# Nanobody variants against a YbaK domain protein

The target was a YbaK/aminoacyl-tRNA synthetase-associated domain-containing protein from the Terrabacteria group.

Target sequence: MSFDRAKRDLVKHNLESHILVFEESSRTVSEAALAVGVSEGEIAKTLSFYVDEKPILIVAAGDVKIDNAKYRHFFGKKAKMIPFEEVEEVIGHKVGGVCPFGVNPGVDIFLDVSLKEYECVYPACGTGNSAVKLSIKELEDSSNYKEWIDVCKR

Starting nanobody, numbered sequentially along the chain: QVQLVETGGGLVQPGGSLRLSCTASGFTFSYHVMHWVRQAPGKGLEWLSGIYPGGGSTFYADSVKGRFTISRDNAKNTLYLQMNSLQPDDTAVYFCAKEEGSNGSFPELYWGQGTQVTVSS

Predicted complex (target, then binder):
């Protein structure tokens, strides 16, 4: 379901061969970084929020966290996490596999500038044990993102 | 500041029981997956148990399944670990851990200070 949907989006861009599937648990940033052999910052995490009932995703470097002031400045509202139990229905991916690919209609996708520190980044791919290797250009082309934002801090 | 403070450790005889508590502050406790991990002397960290934000889904390592029970009280911002049938090889520092990013993918773990559990006659 969600892995297949994410893969279908990546196939459209000839990126399906970039998908990595792990045999071991790679749920956390640290586990994924170890499994891939990259820094934690290169592991691109994806977080889900509501802005006035509208679901959004923010893709960011693995070693940053949301800066509440920057978030509020850009969105006009304080950050409101999508509750764990609502994520799959609203976004179309289970927690642990949330990614910008194959998401439900009406979900806005934003890329955080923290990702630009890296040549390649590794977002999840619809499951808790998968990632996809993407250059920043490939991420831009495949994610159907709305805009680049600056809402995180180290 | 995220804070996780474990209490309830101590010395117990083999076969005994202890109940650990972890009081959380500095974040919205009810939004996050929580875990218990431990570190025995001279060993690495061992994951023991996890619990989803709603409290209905729990997971256990095989080494503690049937003996340990994880639970949470979201109104009190508190995570619990009931430990029964304790044996000497359960001796360790026990930590609670919070997932940063439970609303997405590739969360980071934030760890408490830990509480010592010693099982000895």
């Amino acid at each position: 379901m969600s892995f297949d949907r994410a893969k279908r989006d990546l196939v459209k861009h000839n990126l399906e061969s970039h998908i990595l599937v792990f045999e071991e648990s790679s749920r956390t940033v640290s586990e994924a970084a170890l499994a891939v052999g990259v820094s934690e910052g290169e592991i691109a995490k994806t977080l889900s929020f509501y802005v006035d009932e509208k679901p959004i995703l923010i893709v960011a470097a693995g070693d940053v966290k949301i800066d509440n002031a920057k978030y509020r400045h850009f969105f006009g509202k304080k950050a409101k996490m999508i509750p764990f139990e609502e994520v799959e229905e609203v976004i179309g991916h289970k927690v642990g596999g949330v990614c910008p690919f194959g998401v439900n209609p009406g979900v806005d996708i934003f890329l955080d500038v923290s990702l630009k520190e890296y040549e390649c980044v590794y977002p999840a791919c619809g499951t808790g044990n998968s990632a996809v290797k993407l250059s920043i250009k490939e991420l831009e082309d495949s994610s159907n993102y709305k805009e680049w934002i600056d809402v995180c801090k180290r | 500041q995220v804070q996780l403070v474990e209490t309830g450790g101590g010395l117990v005889q083999p076969g005994g029981s202890l109940r650990l508590s972890c009081t959380a502050s500095g974040f919205t406790f009810s939004y996050h997956v929580m875990h218990w991990v431990r570190q025995a002397p001279g060993k690495g960290l061992e994951w023991l148990s996890g619990i989803y934000p709603g409290g209905g889904s729990t997971f256990y390592a095989d080494s503690v399944k049937g003996r340990f029970t994880i639970s949470r009280d979201n109104a009190k911002n508190t995570l619990y670990l009931q430990m029964n049938s304790l044996q000497p090889d359960d001796t360790a520092v026990y930590f609670c851990a919070k997932e940063e990013g439970s609303n997405g993918s590739f969360p980071e773990l934030y760890w408490g200070q830990g509480t010592q559990v010693t099982v000895s006659s």

All structures and binding outcomes were predicted by computation, and none was measured.

## CDR3 and the surface around target Lys45 and Ser48

The first candidate combined G101F and E108R in CDR3. Binder Gly101 had only grazed target Leu47, while binder Glu108 lay near the similarly charged target Glu40. Predicted affinity increased greatly relative to the starting design, and this candidate became the reference.

The new Phe101 rested against target Lys45 and Leu47. Binder Arg108 met target Val29 and Asp63, although it also approached the positive Lys45. Binder Glu100 gained a salt bridge to that lysine and binder Ser102 reached target Phe84, whereas binder Tyr31 and His32 left target Met81. Added aromatic packing and a better charge arrangement may both have helped, but their effects were not separated.

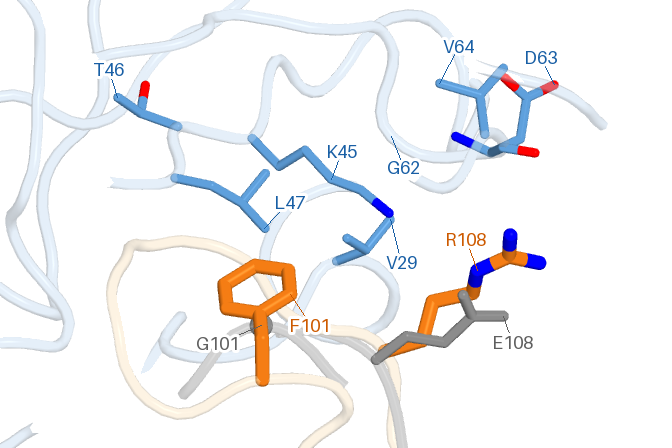
G101F and E108R near target Val29, Lys45, Leu47 and Asp63, with old side chains gray, new ones orange and target residues blue. Each close-up shows one of several predicted models, with close polar atoms joined by dashes; a bond that most other predictions lack is treated as absent in the text.

The second candidate carried Y52G and N103Q. Binder Tyr52 had leaned on target Phe84, and binder Asn103 had hydrogen-bonded with target Ser48 and touched Met81. The edits were predicted to destabilize the complex severely and were not kept. Binder Gly52 scarcely reached Phe84, and Gln103 touched that ring but retained only part of the bonding to Ser48. Binder Phe101 also shifted from target Lys45 and Leu47 to Met81. Lost packing, a loop displaced by the longer amide, or both could have been responsible.

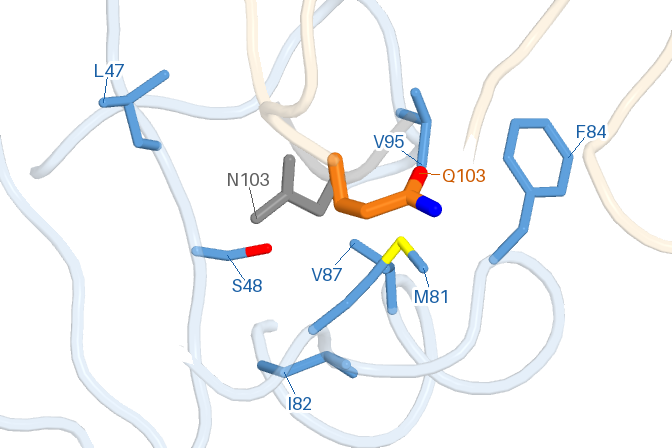
N103Q beside target Ser48, Met81 and Phe84.

## The pocket and backbone around target Val29

S105T and F106D altered neighboring binder residues. Ser105 had hydrogen-bonded to the backbone of target Thr46 and Val98. Phe106 had sat among target Val29, Ala32, Ile43, Lys45, Pro123 and Ala124, with a backbone bond to Arg27. These edits within the binding loop strongly disfavored predicted binding. No reliable placement of the nanobody emerged, so new contacts could not be assigned. A carboxylate probably suited the largely nonpolar pocket poorly, and threonine's extra methyl group may have added crowding.

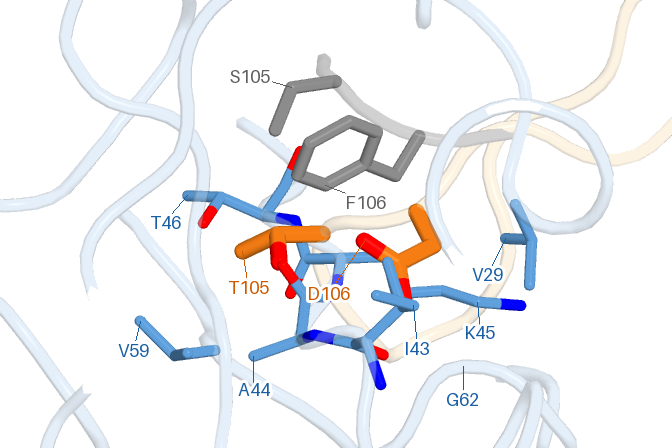
S105T and F106D laid onto the reference pose, near target Val29, Ile43, Lys45 and Thr46.

The next candidate paired S102Y, at a serine touching target Phe84, with F106S in the same pocket. Under these edits, the modelled interface became much weaker, and its geometry was uncertain. Serine could hardly fill the space left by a phenyl ring, although the bulky tyrosine may also have interfered.

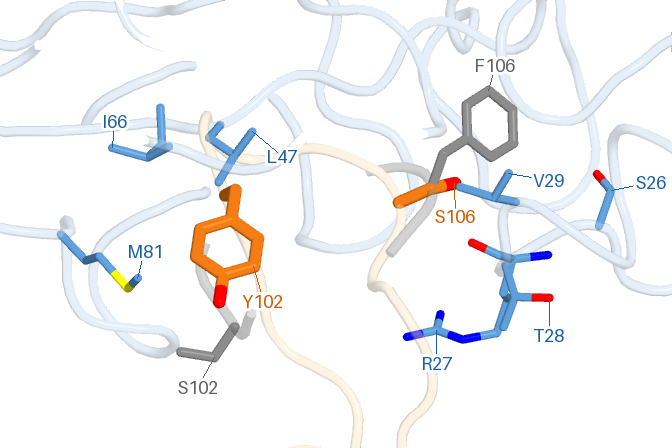
S102Y and F106S laid onto the reference pose, near target Arg27, Val29, Leu47 and Met81.

P53M and P107S replaced binder prolines: Pro53 had contacted target Phe84, and Pro107 had shared a backbone hydrogen bond with target Val29. In sum, the prediction was a major setback, with no dependable bound structure. Because proline restricts the backbone, either edit may have loosened a loop shape needed for binding.

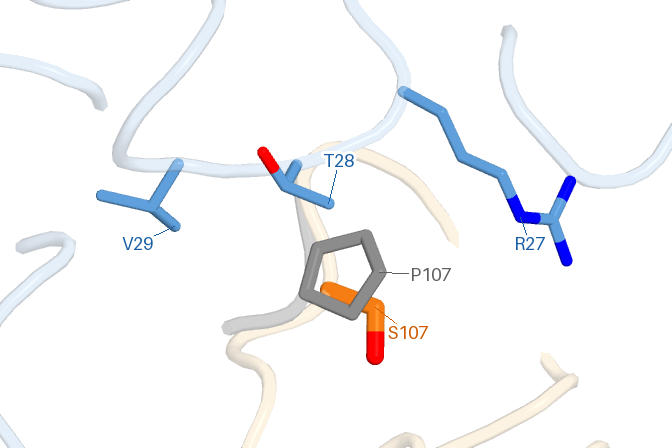
P107S beside target Arg27, Thr28 and Val29.

## The patch around target Phe84

Y31W changed a CDR1 residue with no persistent target contact, while S102R replaced the binder serine against target Phe84. Predicted affinity fell far below that of the reference. Binder Trp31 found no steady partner, and Arg102 touched target Val95 but lay close to target Arg27. Binder Val33 lost target Phe84, and binder Ser105 lost target Gly97. Charge repulsion and disturbed packing were plausible causes, though a cost from tryptophan could not be excluded.

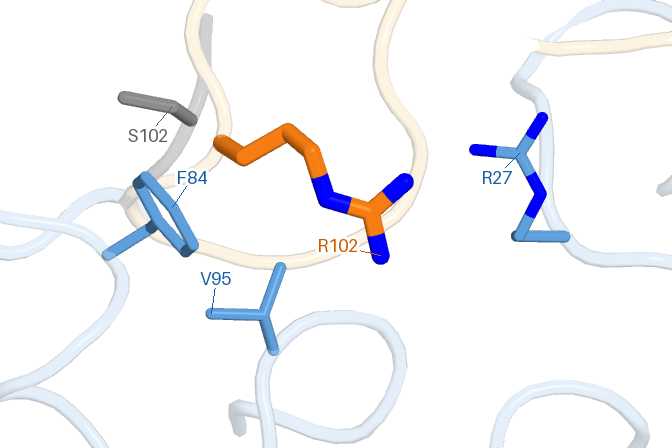
S102R among target Arg27, Phe84 and Val95.

Y31N altered the same CDR1 position, together with Y52L at the CDR2 tyrosine resting on target Phe84. The pair was predicted to stabilize the complex, and it joined G101F and E108R in a new reference. Binder Leu52 preserved the Phe84 contact, and Asn31 lightly brushed target Phe84 and Glu85. Binder Glu99 gained packing against target Arg27, while binder Ser102 drew back from Phe84. An aliphatic side chain apparently sufficed at position 52, but these small shifts did not clearly explain the gain.

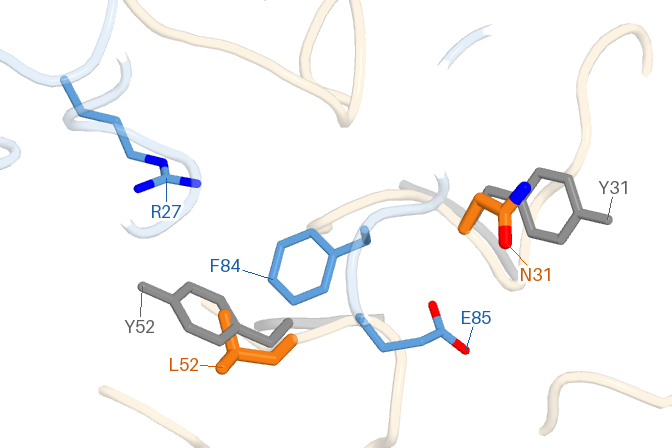
Y31N and Y52L near target Arg27, Phe84 and Glu85.

## The target's Gly96 loop and Lys45–Ser48 strand

S102L and G104Q were introduced together. Binder Ser102 now only skimmed target Phe84, Val87 and Val95, while binder Gly104 made a backbone hydrogen bond with target Gly96. Within CDR3, these edits heavily disfavored computed binding and left no trustworthy pose. The close backbone approach may have required glycine's small size or flexibility, although leucine could also have contributed.

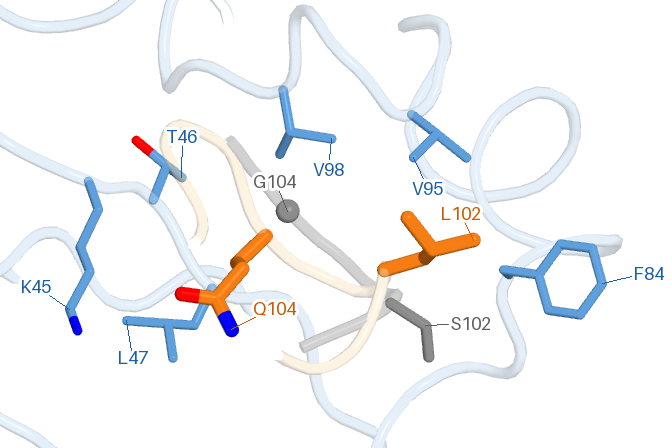
S102L and G104Q near target Thr46, Phe84, Val95 and Val98.

P53Y and G104S replaced the binder proline against target Phe84 and the same glycine. With these edits, the predicted interface became far weaker, and its contacts could not be established. Even a small side chain at position 104 may have been too much, but the loss of proline confounded that reading.

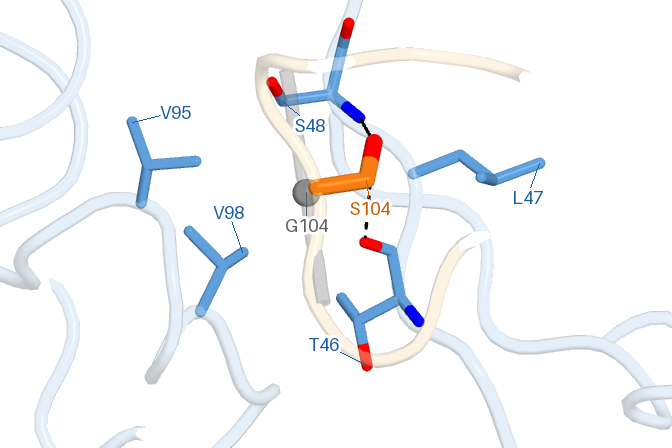
G104S near target Thr46, Leu47, Val95 and Val98.

P53K again changed that proline, this time with F101D at the binder ring covering target Lys45 and Leu47. The computed result amounted to a large setback, without a credible binding mode. Both edits put charge where nonpolar packing had been, and any attraction between the aspartate and target Lys45 apparently failed to compensate.

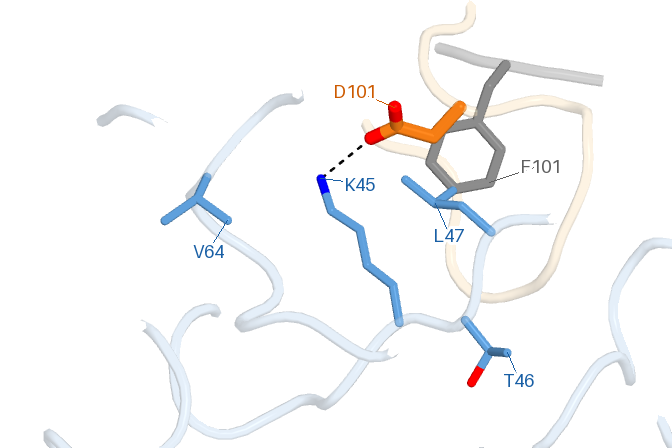
F101D beside target Lys45, Thr46, Leu47 and Val64.

N103Q and S105D altered the binder residues bonded to target Ser48 and to target Thr46 and Val98, respectively. Expected affinity decreased sharply relative to the reference, and the nanobody could not be placed with confidence. Longer side chains, one of them charged, probably fitted poorly into this compact hydrogen-bond network.

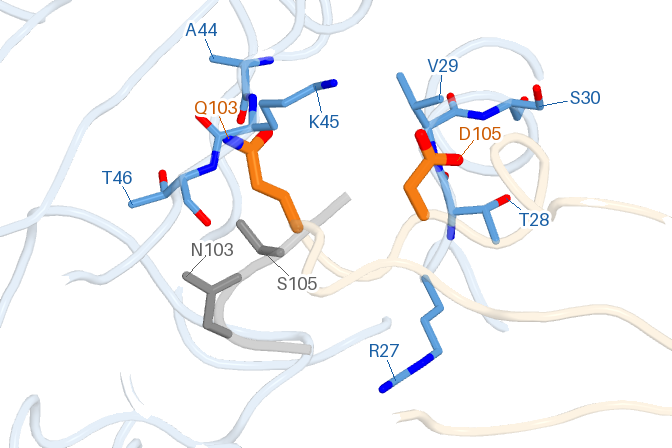
N103Q and S105D laid onto the reference pose, near target Arg27, Val29, Lys45 and Thr46.

## The CDR3 segment spanning target Ser48 and Val29

G104I and F106D replaced the binder glycine paired with target Gly96 and the ring in the nonpolar pocket. They were predicted to destabilize the complex greatly, and no convincing arrangement was found. Branched bulk at a close backbone contact and charge in the pocket were each plausible causes, consistent with earlier candidates at both positions.

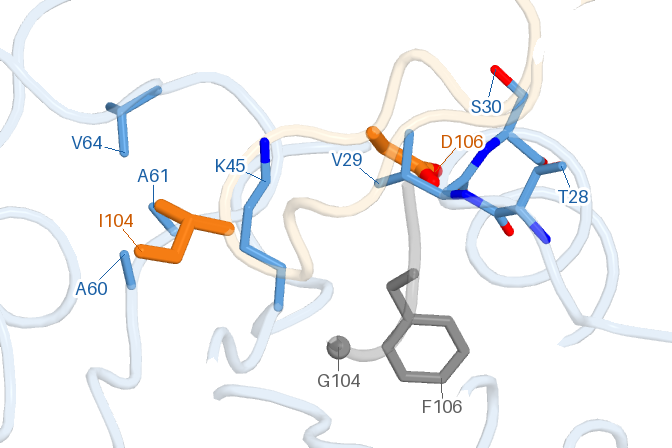
G104I and F106D laid onto the reference pose, near target Thr28, Val29, Lys45 and Val64.

S105G removed the binder hydroxyl directed at the backbone of target Thr46 and Val98, while P107K replaced the proline bonded to target Val29. In the model, these loop edits strongly disfavored binding, leaving the contacts unresolved. Both would be expected to increase flexibility, perhaps compounding the loss of the hydroxyl.

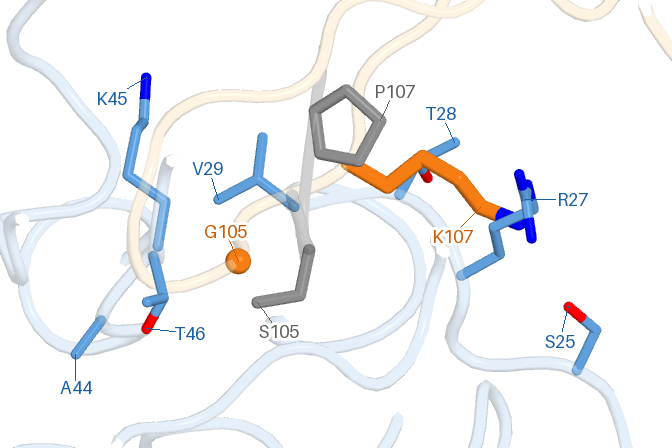
S105G and P107K laid onto the reference pose, near target Arg27, Val29 and Thr46.

N103I and F106R changed the binder amide at target Ser48 and the ring beside target Val29 and Ile43. Under this pair, the computed interface weakened drastically and had no well-defined structure. Isoleucine lacks side-chain hydrogen bonding and arginine is costly to bury, so either could have accounted for the loss.

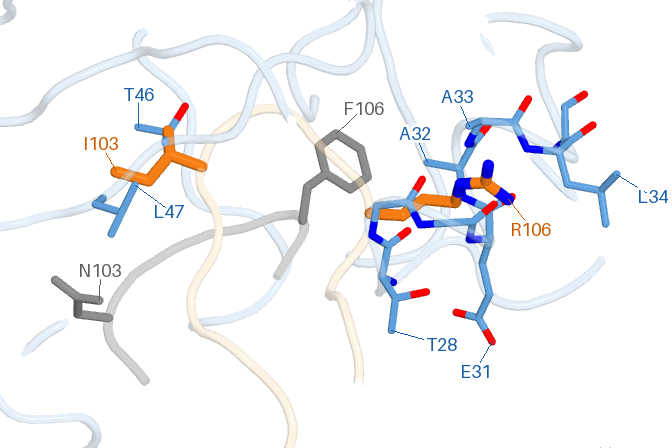
N103I and F106R laid onto the reference pose, near target Val29, Ala32, Thr46 and Leu47.

G55D, at a CDR2 glycine with no lasting target contact, was combined with N103Q at the asparagine bonded to target Ser48. Overall, the prediction was a severe setback. Binder Asp55 remained without a steady partner. Binder Gln103 touched target Met81, Phe84 and Val87 but again lost part of the Ser48 bonding, and binder Phe101 again left target Lys45 and Leu47. This repetition of the second candidate's pattern implicated glutamine, although N103Q was never tested alone.

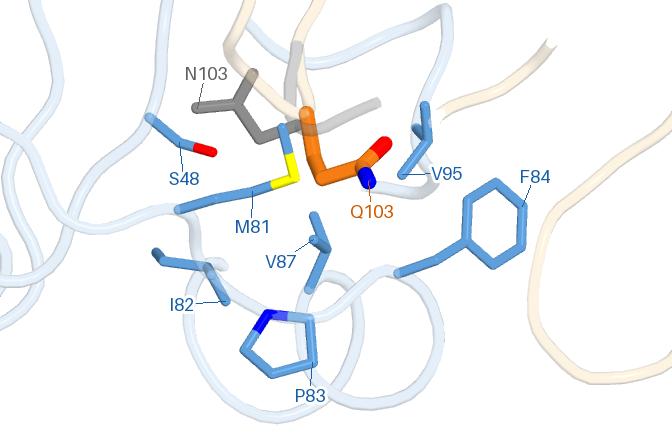
N103Q among target Ser48, Met81, Phe84 and Val87.

## The interface as a whole

The best candidate carried Y31N, Y52L, G101F and E108R. Its predicted binding was far better than that of the starting design, with moderate confidence in the modelled interface.

Final sequence: QVQLVETGGGLVQPGGSLRLSCTASGFTFSNHVMHWVRQAPGKGLEWLSGILPGGGSTFYADSVKGRFTISRDNAKNTLYLQMNSLQPDDTAVYFCAKEEFSNGSFPRLYWGQGTQVTVSS

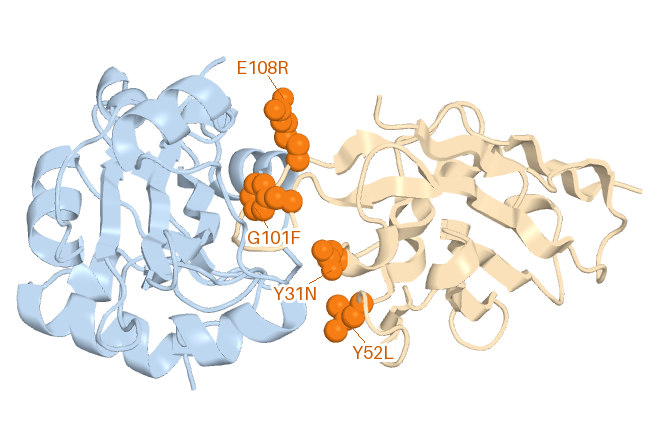
The whole final complex, with the target pale blue, the binder pale orange and side chains differing from the start as orange spheres.

The predictions favored an interface carried by CDR3, although the paired edits left individual preferences as inferences. Its polar core comprised binder Asn103, Gly104 and Ser105, compact residues that hydrogen-bonded with target Ser48, Gly96, Thr46 and Val98. On either side, aromatic binder Phe101 covered target Lys45 and Leu47, and Phe106 filled the nonpolar pocket, followed by the rigid Pro107. Binder Glu99 and Glu100 paired with target Arg27 and Lys45, and the favored designs had arginine at binder position 108. Outside CDR3, target Phe84 was met by nonpolar binder Val33, Leu52 and Pro53.

The predictions disfavored candidates that replaced either binder phenylalanine with a polar or charged residue, enlarged Ser102 or Gly104, altered Asn103 or Ser105 even conservatively, removed Pro53 or Pro107, or reduced position 52 to glycine.